# Side-chain replacements in a nanobody against a sulfur carrier protein

The target was the sulfur carrier subunit of molybdopterin synthase from Alphaproteobacteria, a small protein involved in making the molybdenum cofactor.

Target sequence: MKIIYFSWVRERIGINHEIINLPKDINNIEKLLDFLSHKGSGYKDALSNKKVLKFSVNFEFVDITHKIKNDDEIAIFPPVTGG

The starting binder was a 125-residue nanobody: QVQLQESGGGTVQPGGSLKLSCSAAPEIASNILYMGWFRQAPGQEREFVAGIVAEDGFTYYADSVKGRFTISRDNAMNAVYLQMNSVKAEDTAVYYCAAIVLLHPGSPAYLKRYWGQGTQVTVSS

Modelled complex:
């Protein structure tokens, strides 16, 4: 799975993007965020307030219930409005 | 008002090559976070083909095109390209450009996704 981090999400995590092997029991965005949050304090700091973050899966804006698979490309954006 | 415009579609023989282009309107070009190509064949769902991150140029490919297609960006032209090599009949589709943009209208920023109108690629002997 490829994950891209933008703006202050990137700054707190400390990297622009990463490749992970998605554990088979992680099948939606919310579970992915919980998994990533355990990787370090920067991840926890960036990802703890899930309701304000924005997500895309393969260029489609989605909510935290959206199903994911290991071949997906995920983007995580900071709190934004409008659109 | 067209914000993304594809070009370069047409008919190509199996094993041949074709280069698609996508131009971003000046209003959005400097605010693009990342761009990609999608395709849709008749009776199929639209599928991801390739993507590129604007900031660092990192590229992504669907497994079905990896090693045959190359996505690239010309920052001076605010354009994205898809070089299609070793094309197959299964590559026949309408190809769509997409961009995710962070807009700053003088208040809190917001994200917007744009689609192009599509360009037909036909692989035919």
């Amino acid at each position: 799975m490829k994950i891209i981090y933008f703006s202050w999400v990137r700054e707190r995590i400390g990297i622009n993007h990463e490749i992970i092997n998605l554990p088979k029991d992680i099948n939606n965005i919310e579970k992915l965020l919980d998994f990533l949050s355990h990787k370090g304090s920067g991840y926890k700091d960036a990802l703890s307030n899930k309701k304000v973050l924005k997500f895309s899966v393969n260029f489609e804006f989605v909510d935290i219930t959206h199903k994911i698979k290991n071949d997906d490309e995920i983007a995580i954006f900071p709190p934004v409005t409008g659109g | 008002q067209v914000q993304l415009q594809e070009s370069g579609g047409g008919t190509v023989q199996p094993g041949g090559s074709l280069k698609l282009s996508c131009s971003a309107a000046p209003e959005i070009a400097s605010n693009i976070l990342y761009m990609g190509w999608f395709r849709q064949a008749p009776g199929q769902e639209r599928e991801f083909v390739a993507g590129i991150v604007a900031e660092d140029g990192f590229t992504y490919y669907a497994d079905s095109v990896k090693g045959r297609f190359t996505i690239s960006r010309d920052n001076a032209m605010n354009a994205v390209y898809l070089q299609m090599n070793s094309v197959k009949a299964e590559d026949t589709a309408v190809y769509y450009c997409a961009a995710i943009v962070l807009l700053h209208p003088g208040s809190p920023a917001y994200l917007k996704r744009y689609w192009g109108q599509g360009t037909q690629v036909t692989v035919s002997s």

Residues are numbered sequentially along each chain, without an antibody numbering scheme. The site on the target spanned several strands and loops. It offered nonpolar side chains (Ile4, Phe6, Phe59, Phe61 and Phe77), charged ones (Lys2, Arg10, Glu60 and Glu73) and the C-terminal tail. The nanobody met it with all three CDR loops and part of its framework.

None of these binders was made or assayed, and all structures and binding effects are computed predictions. Each round altered the working design, meaning the best one so far.

## Round 1: A98Y and Y110W

With A98Y and Y110W in CDR3, predicted binding was much weaker, and the starting design was retained. Ala98 had rested on the target's Phe59, and Tyr110 on its terminal Gly82 and Gly83. The variant could not be placed reliably. Both replacements added bulk, so crowding at either position is a possible cause.

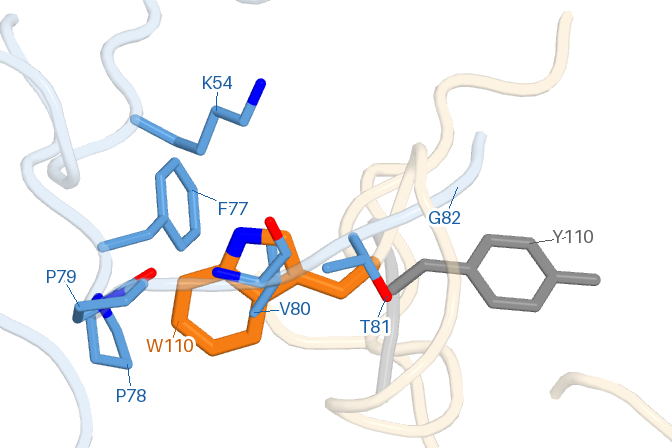
Y110W, overlaid on the earlier pose near target Phe77 and Val80 to Gly82, with the old side chain gray, the new one orange and the target's residues blue. Only one of the repeated predictions is pictured each time, with dashes for its possible hydrogen bonds; the text goes by what most predictions agree on, which may be fewer bonds.

## Round 2: Y60T and I100K

Combining Y60T in CDR2 with I100K in CDR3 ranked far worse, and neither was kept. Tyr60 had lain across the target's Lys2, Ile4 and Glu73, while Ile100 sat against its Phe59, Phe61 and Phe77. No dependable binding geometry emerged. Threonine may have been too short, or lysine's charge too costly to bury among aromatic rings.

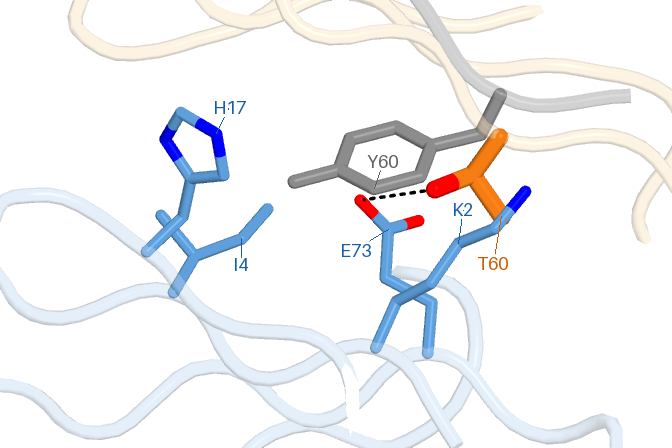
Y60T beside target Lys2, Ile4, His17 and Glu73.

## Round 3: Y34N and A109F

Y34N in CDR1 and A109F in CDR3 left predicted binding about the same and were not adopted. Tyr34 had contacted the target's Ile4, Phe6, Phe59, Ala75 and Phe77 and hydrogen-bonded to its Ser56. Asn34 kept only Phe6 and Phe59. Phe109, like the alanine before it, bonded through its backbone to target Thr81. Unless the replacements offset each other, the tyrosine contributed less than its broad contact suggested.

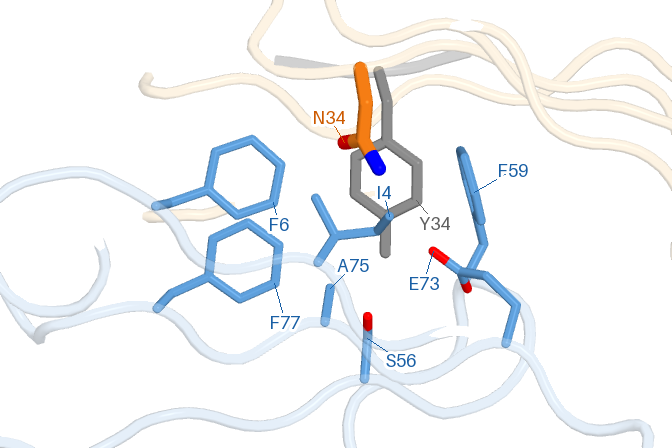
Y34N among target Ile4, Phe6, Ser56, Phe59 and Phe77.

## Round 4: Y34K

The single replacement Y34K was expected to give a stronger binder and became the working design. Lys34 preserved the tyrosine's contacts with target Phe6 and Phe59 and its hydrogen bond to Ser56. It gave up the other packing but formed a salt bridge with target Glu73. Lysine can lay its hydrocarbon stem against rings while its tip reaches a carboxylate, which probably explains the gain.

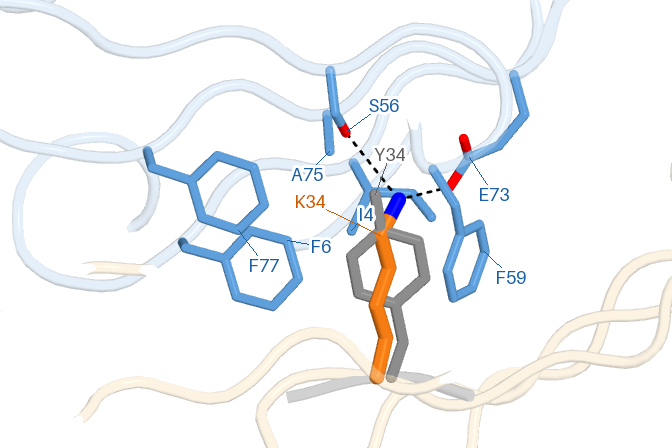
Y34K with target Phe6, Ser56, Phe59 and Glu73.

## Round 5: Y60H and A98S

Predicted binding was weaker with Y60H and A98S, so both were dropped. Tyr60 had by now acquired a hydrogen bond to target Glu73. His60 lost that bond and the contact with target Ile4, bonding to the target's Asn58 instead. Ser98 still touched target Phe59. Framework contacts also shifted, and the binder's Asp56 lost its bond to target Asn16. The smaller ring may have fitted less well, although the serine could share the blame.

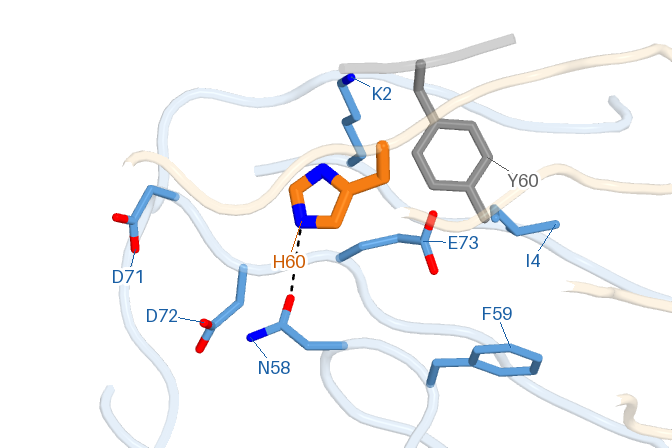
Y60H near target Lys2, Ile4, Asn58 and Glu73.

## Round 6: A109Y and K112V

The CDR3 pair A109Y and K112V ranked about level with the working design, which stayed unchanged. Tyr109 settled against target Val80 and Thr81, which alanine had only grazed. Position 112 merely brushed target Phe61 as either lysine or valine. Extra contact with the tail, which may be flexible, apparently counted for little.

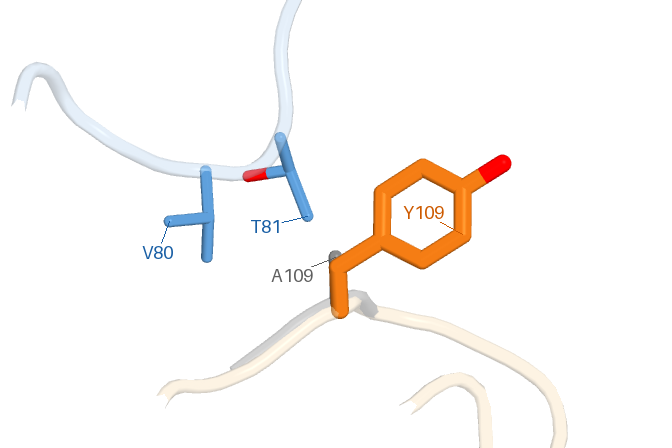
A109Y alongside target Val80 and Thr81.

## Round 7: E55R and F58A

Introducing E55R and F58A into CDR2 made predicted binding much weaker, and the variant was discarded. Glu55 had formed a salt bridge with target Arg10, and Phe58 had leaned on target His17. The new complex was too uncertain to interpret. Placing like charges together and removing an aromatic ring were both plausible liabilities.

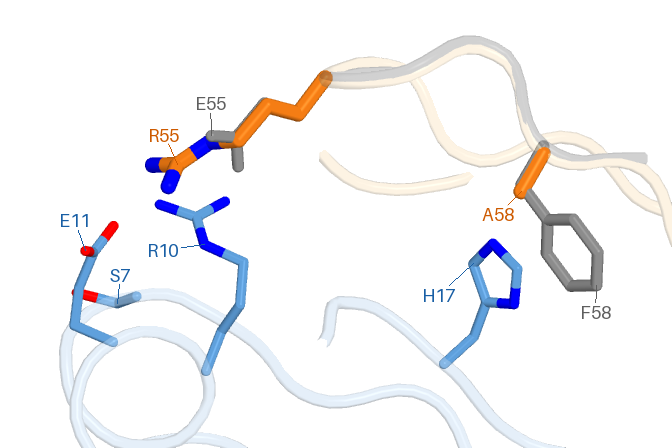
E55R and F58A, overlaid on the earlier pose, with target Ser7, Arg10, Glu11 and His17.

## Round 8: K34R and V53A

A variant carrying K34R in CDR1 and V53A in CDR2 ranked far worse and was set aside. Lys34 had paired with target Glu73, and Val53 had covered target Ile4. No trustworthy arrangement was found for the variant. Arginine kept the charge, but its broad tip may not have fitted as lysine's did; alternatively, alanine may have left a gap over Ile4.

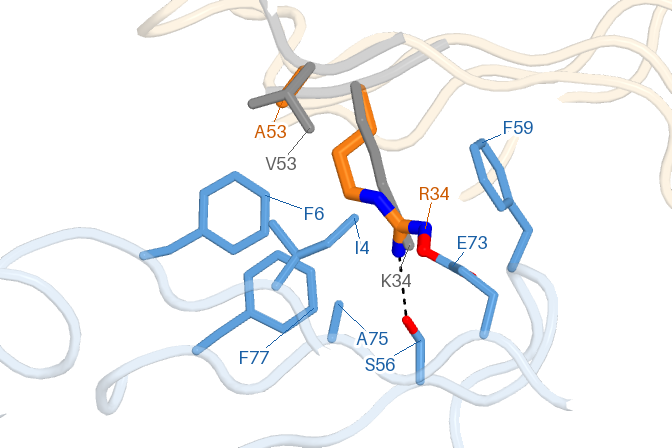
K34R and V53A, with target Ile4, Phe6, Ser56, Phe59 and Glu73 drawn.

## Round 9: E55D and I100F

E55D together with I100F was expected to be a weaker binder, and the working design stood. The variant's position on the target was uncertain. Aspartate shortened the side chain that had reached target Arg10, while phenylalanine put a rigid ring where Ile100 had met target Phe59, Phe61 and Phe77. Both preserved chemical character, so reach or shape may have been the difficulty.

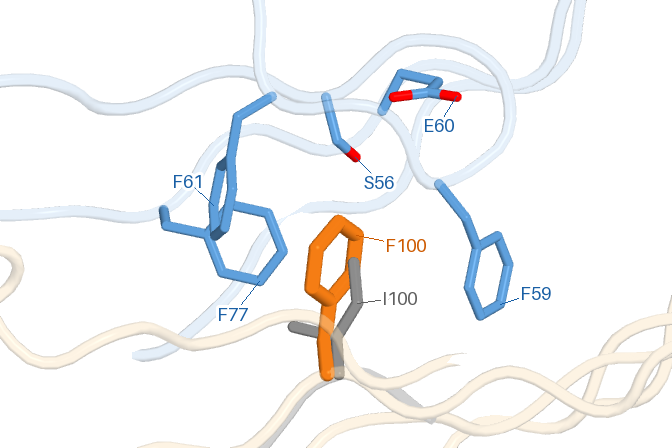
I100F near target Phe59, Glu60, Phe61 and Phe77.

## Round 10: F58Y and R113N

With F58Y in CDR2 and R113N in CDR3, predicted binding was much stronger, and both were carried forward. Tyr58 retained the contact with target His17 and added Ile4. Arg113 had touched target Phe59 and Phe61 and bonded to the Phe59 backbone. Asn113 kept that bond and the Phe61 contact, and also hydrogen-bonded to target Glu60.

In the binder's framework, Arg46 gained a salt bridge to the same glutamate, and Trp115 hydrogen-bonded to it while packing on target Phe59. The shorter asparagine may have let the framework approach, but the effects of the two replacements could not be separated.

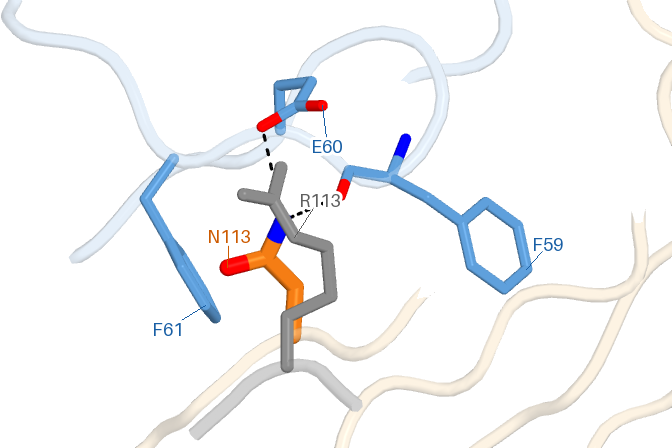
R113N beside target Phe59, Glu60 and Phe61.

## Round 11: G36N and Y60T

Pairing G36N in CDR1 with Y60T ranked far worse, and neither entered the working design. Gly36 had only skimmed target Phe59, whereas Tyr60 had packed on target Lys2 and Ile4 and bonded to Glu73. The binder could not be positioned with confidence. The result echoed round 2 and pointed toward a need for the tyrosine, though asparagine may also have crowded the space left by glycine.

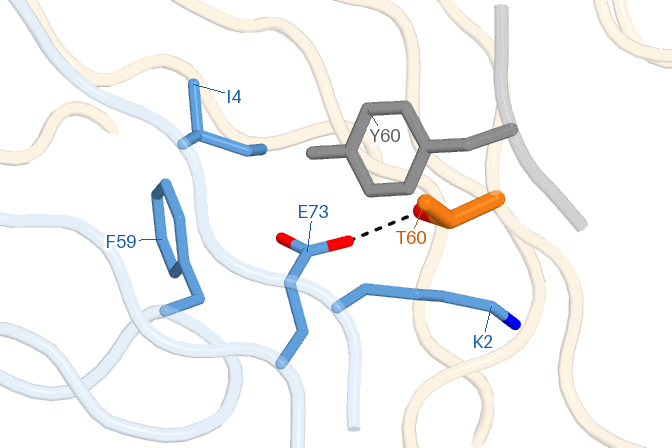
Y60T with target Lys2, Ile4, Phe59 and Glu73.

## Round 12: A29S and P108R

Predicted binding was essentially unchanged by A29S in CDR1 and P108R in CDR3, and they were not retained. Position 29 had no persistent contact with the target in either form. Pro108 had grazed target Thr81 and Gly82, and Arg108 grazed only Thr81. Both positions seemed too peripheral to matter much.

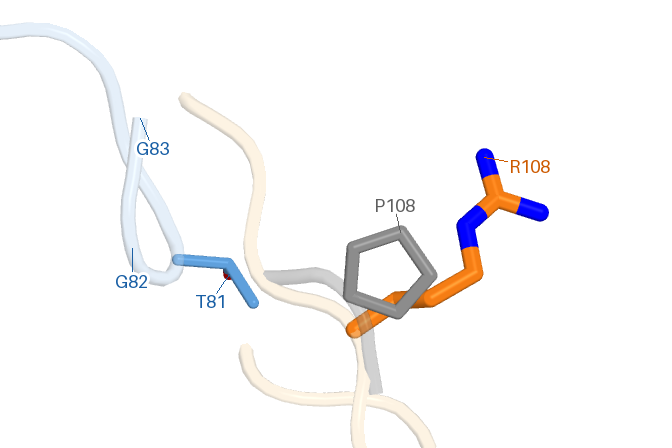
P108R next to target Thr81, Gly82 and Gly83.

## Round 13: D56T and Y58N

The CDR2 replacements D56T and Y58N were expected to produce a much weaker binder and were rejected. Asp56 had hydrogen-bonded to target Asn16, and Tyr58 had covered target Ile4 and His17. The variant had no well-defined placement. As in round 7, the ring at binder position 58 was gone, but its loss was again accompanied by another change.

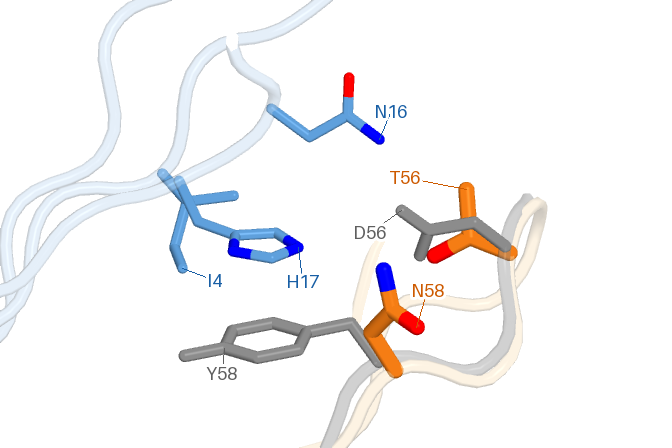
Y58N and D56T, overlaid on the earlier pose, near target Ile4, Asn16 and His17.

## Round 14: M35F

On its own, M35F in CDR1 ranked about the same, so methionine stayed. Each residue made only marginal contact with target Phe59. A side chain at this position usually points into the nanobody's core, which could explain why the ring added nothing to the interface.

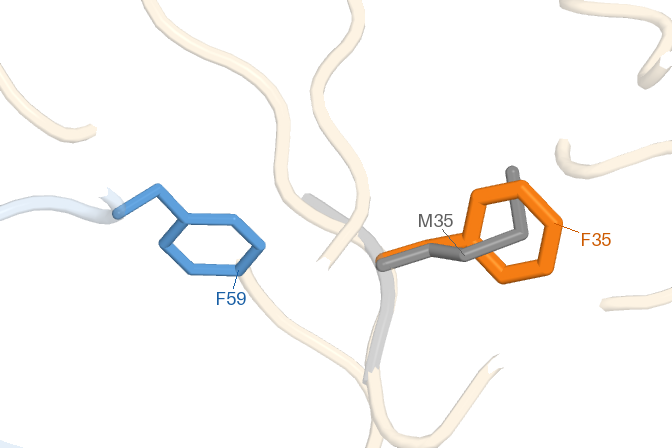
M35F close to target Phe59.

## Round 15: G36V and D56P

When G36V and D56P were combined, predicted binding was far weaker, and the working design was kept. No reliable complex was obtained. Valine added bulk where Gly36 had lain near target Phe59. Proline removed the carboxylate of Asp56, which had bonded to target Asn16, and may have distorted CDR2. Either could account for the loss.

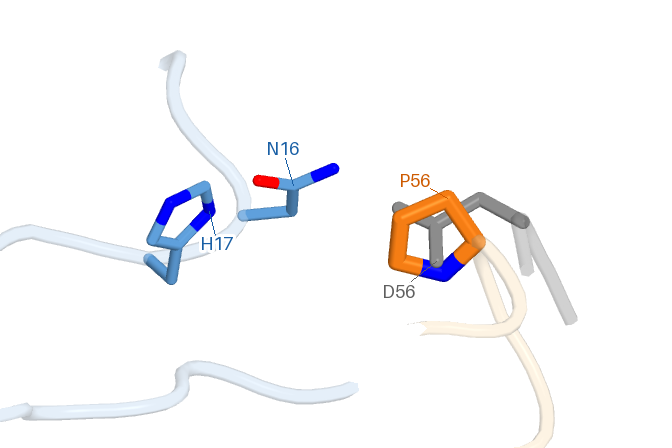
D56P beside target Asn16 and His17.

## Round 16: E55Y and V101A

E55Y in CDR2 with V101A in CDR3 ranked better and became the working design. Tyr55 gave up glutamate's salt bridge to target Arg10, but packed on the target's Phe6, Arg10 and Asn16 and hydrogen-bonded to the backbone of its Tyr5 and Asn16. The binder's Asp56 gained a bond to target His17, while its Arg46 lost the bridge to target Glu60. Position 101 had no steady target contact before or after, so the tyrosine was the likelier contributor, although it was not tried alone.

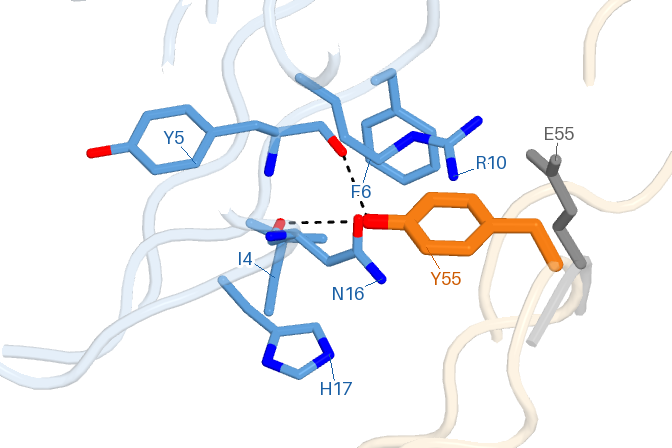
E55Y among target Tyr5, Phe6, Arg10 and Asn16.

## What this target wants from a binder

The best design overall carried Y34K, E55Y, F58Y, V101A and R113N. It was expected to be a much stronger binder than the starting nanobody, and its interface was modelled with confidence.

Final sequence: QVQLQESGGGTVQPGGSLKLSCSAAPEIASNILKMGWFRQAPGQEREFVAGIVAYDGYTYYADSVKGRFTISRDNAMNAVYLQMNSVKAEDTAVYYCAAIALLHPGSPAYLKNYWGQGTQVTVSS

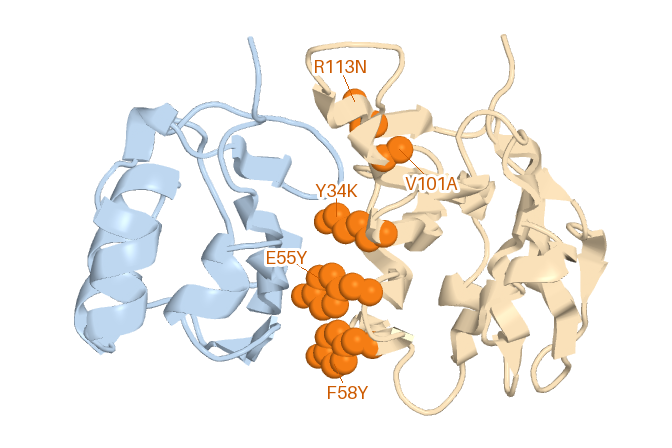
The final complex, with the target pale blue, the binder pale orange and side chains that differ from the start shown as orange spheres.

The predictions favor nonpolar cover for the target's phenylalanines, supplied by the binder's Leu33, Phe38, Ala98, Ile100 and Leu111. Beside that patch, they favor polar partners for the target's glutamates: Lys34 for Glu73, and Asn113 with Trp115 for Glu60. In CDR2, they favor tyrosines at 55, 58 and 60, spanning the target from Arg10 and Asn16 across His17 and Ile4 to Lys2 and Glu73. Val53 and Asp56 supported these with packing and hydrogen bonds.

Changes to avoid, all inferred from paired replacements, include shrinking the rings at binder positions 58 and 60, enlarging Gly36 or Ala98, replacing Asp56, putting lysine or phenylalanine at 100, and placing arginine at 34 or 55. Replacements at 108 and 109, facing the target's tail, brought no predicted benefit.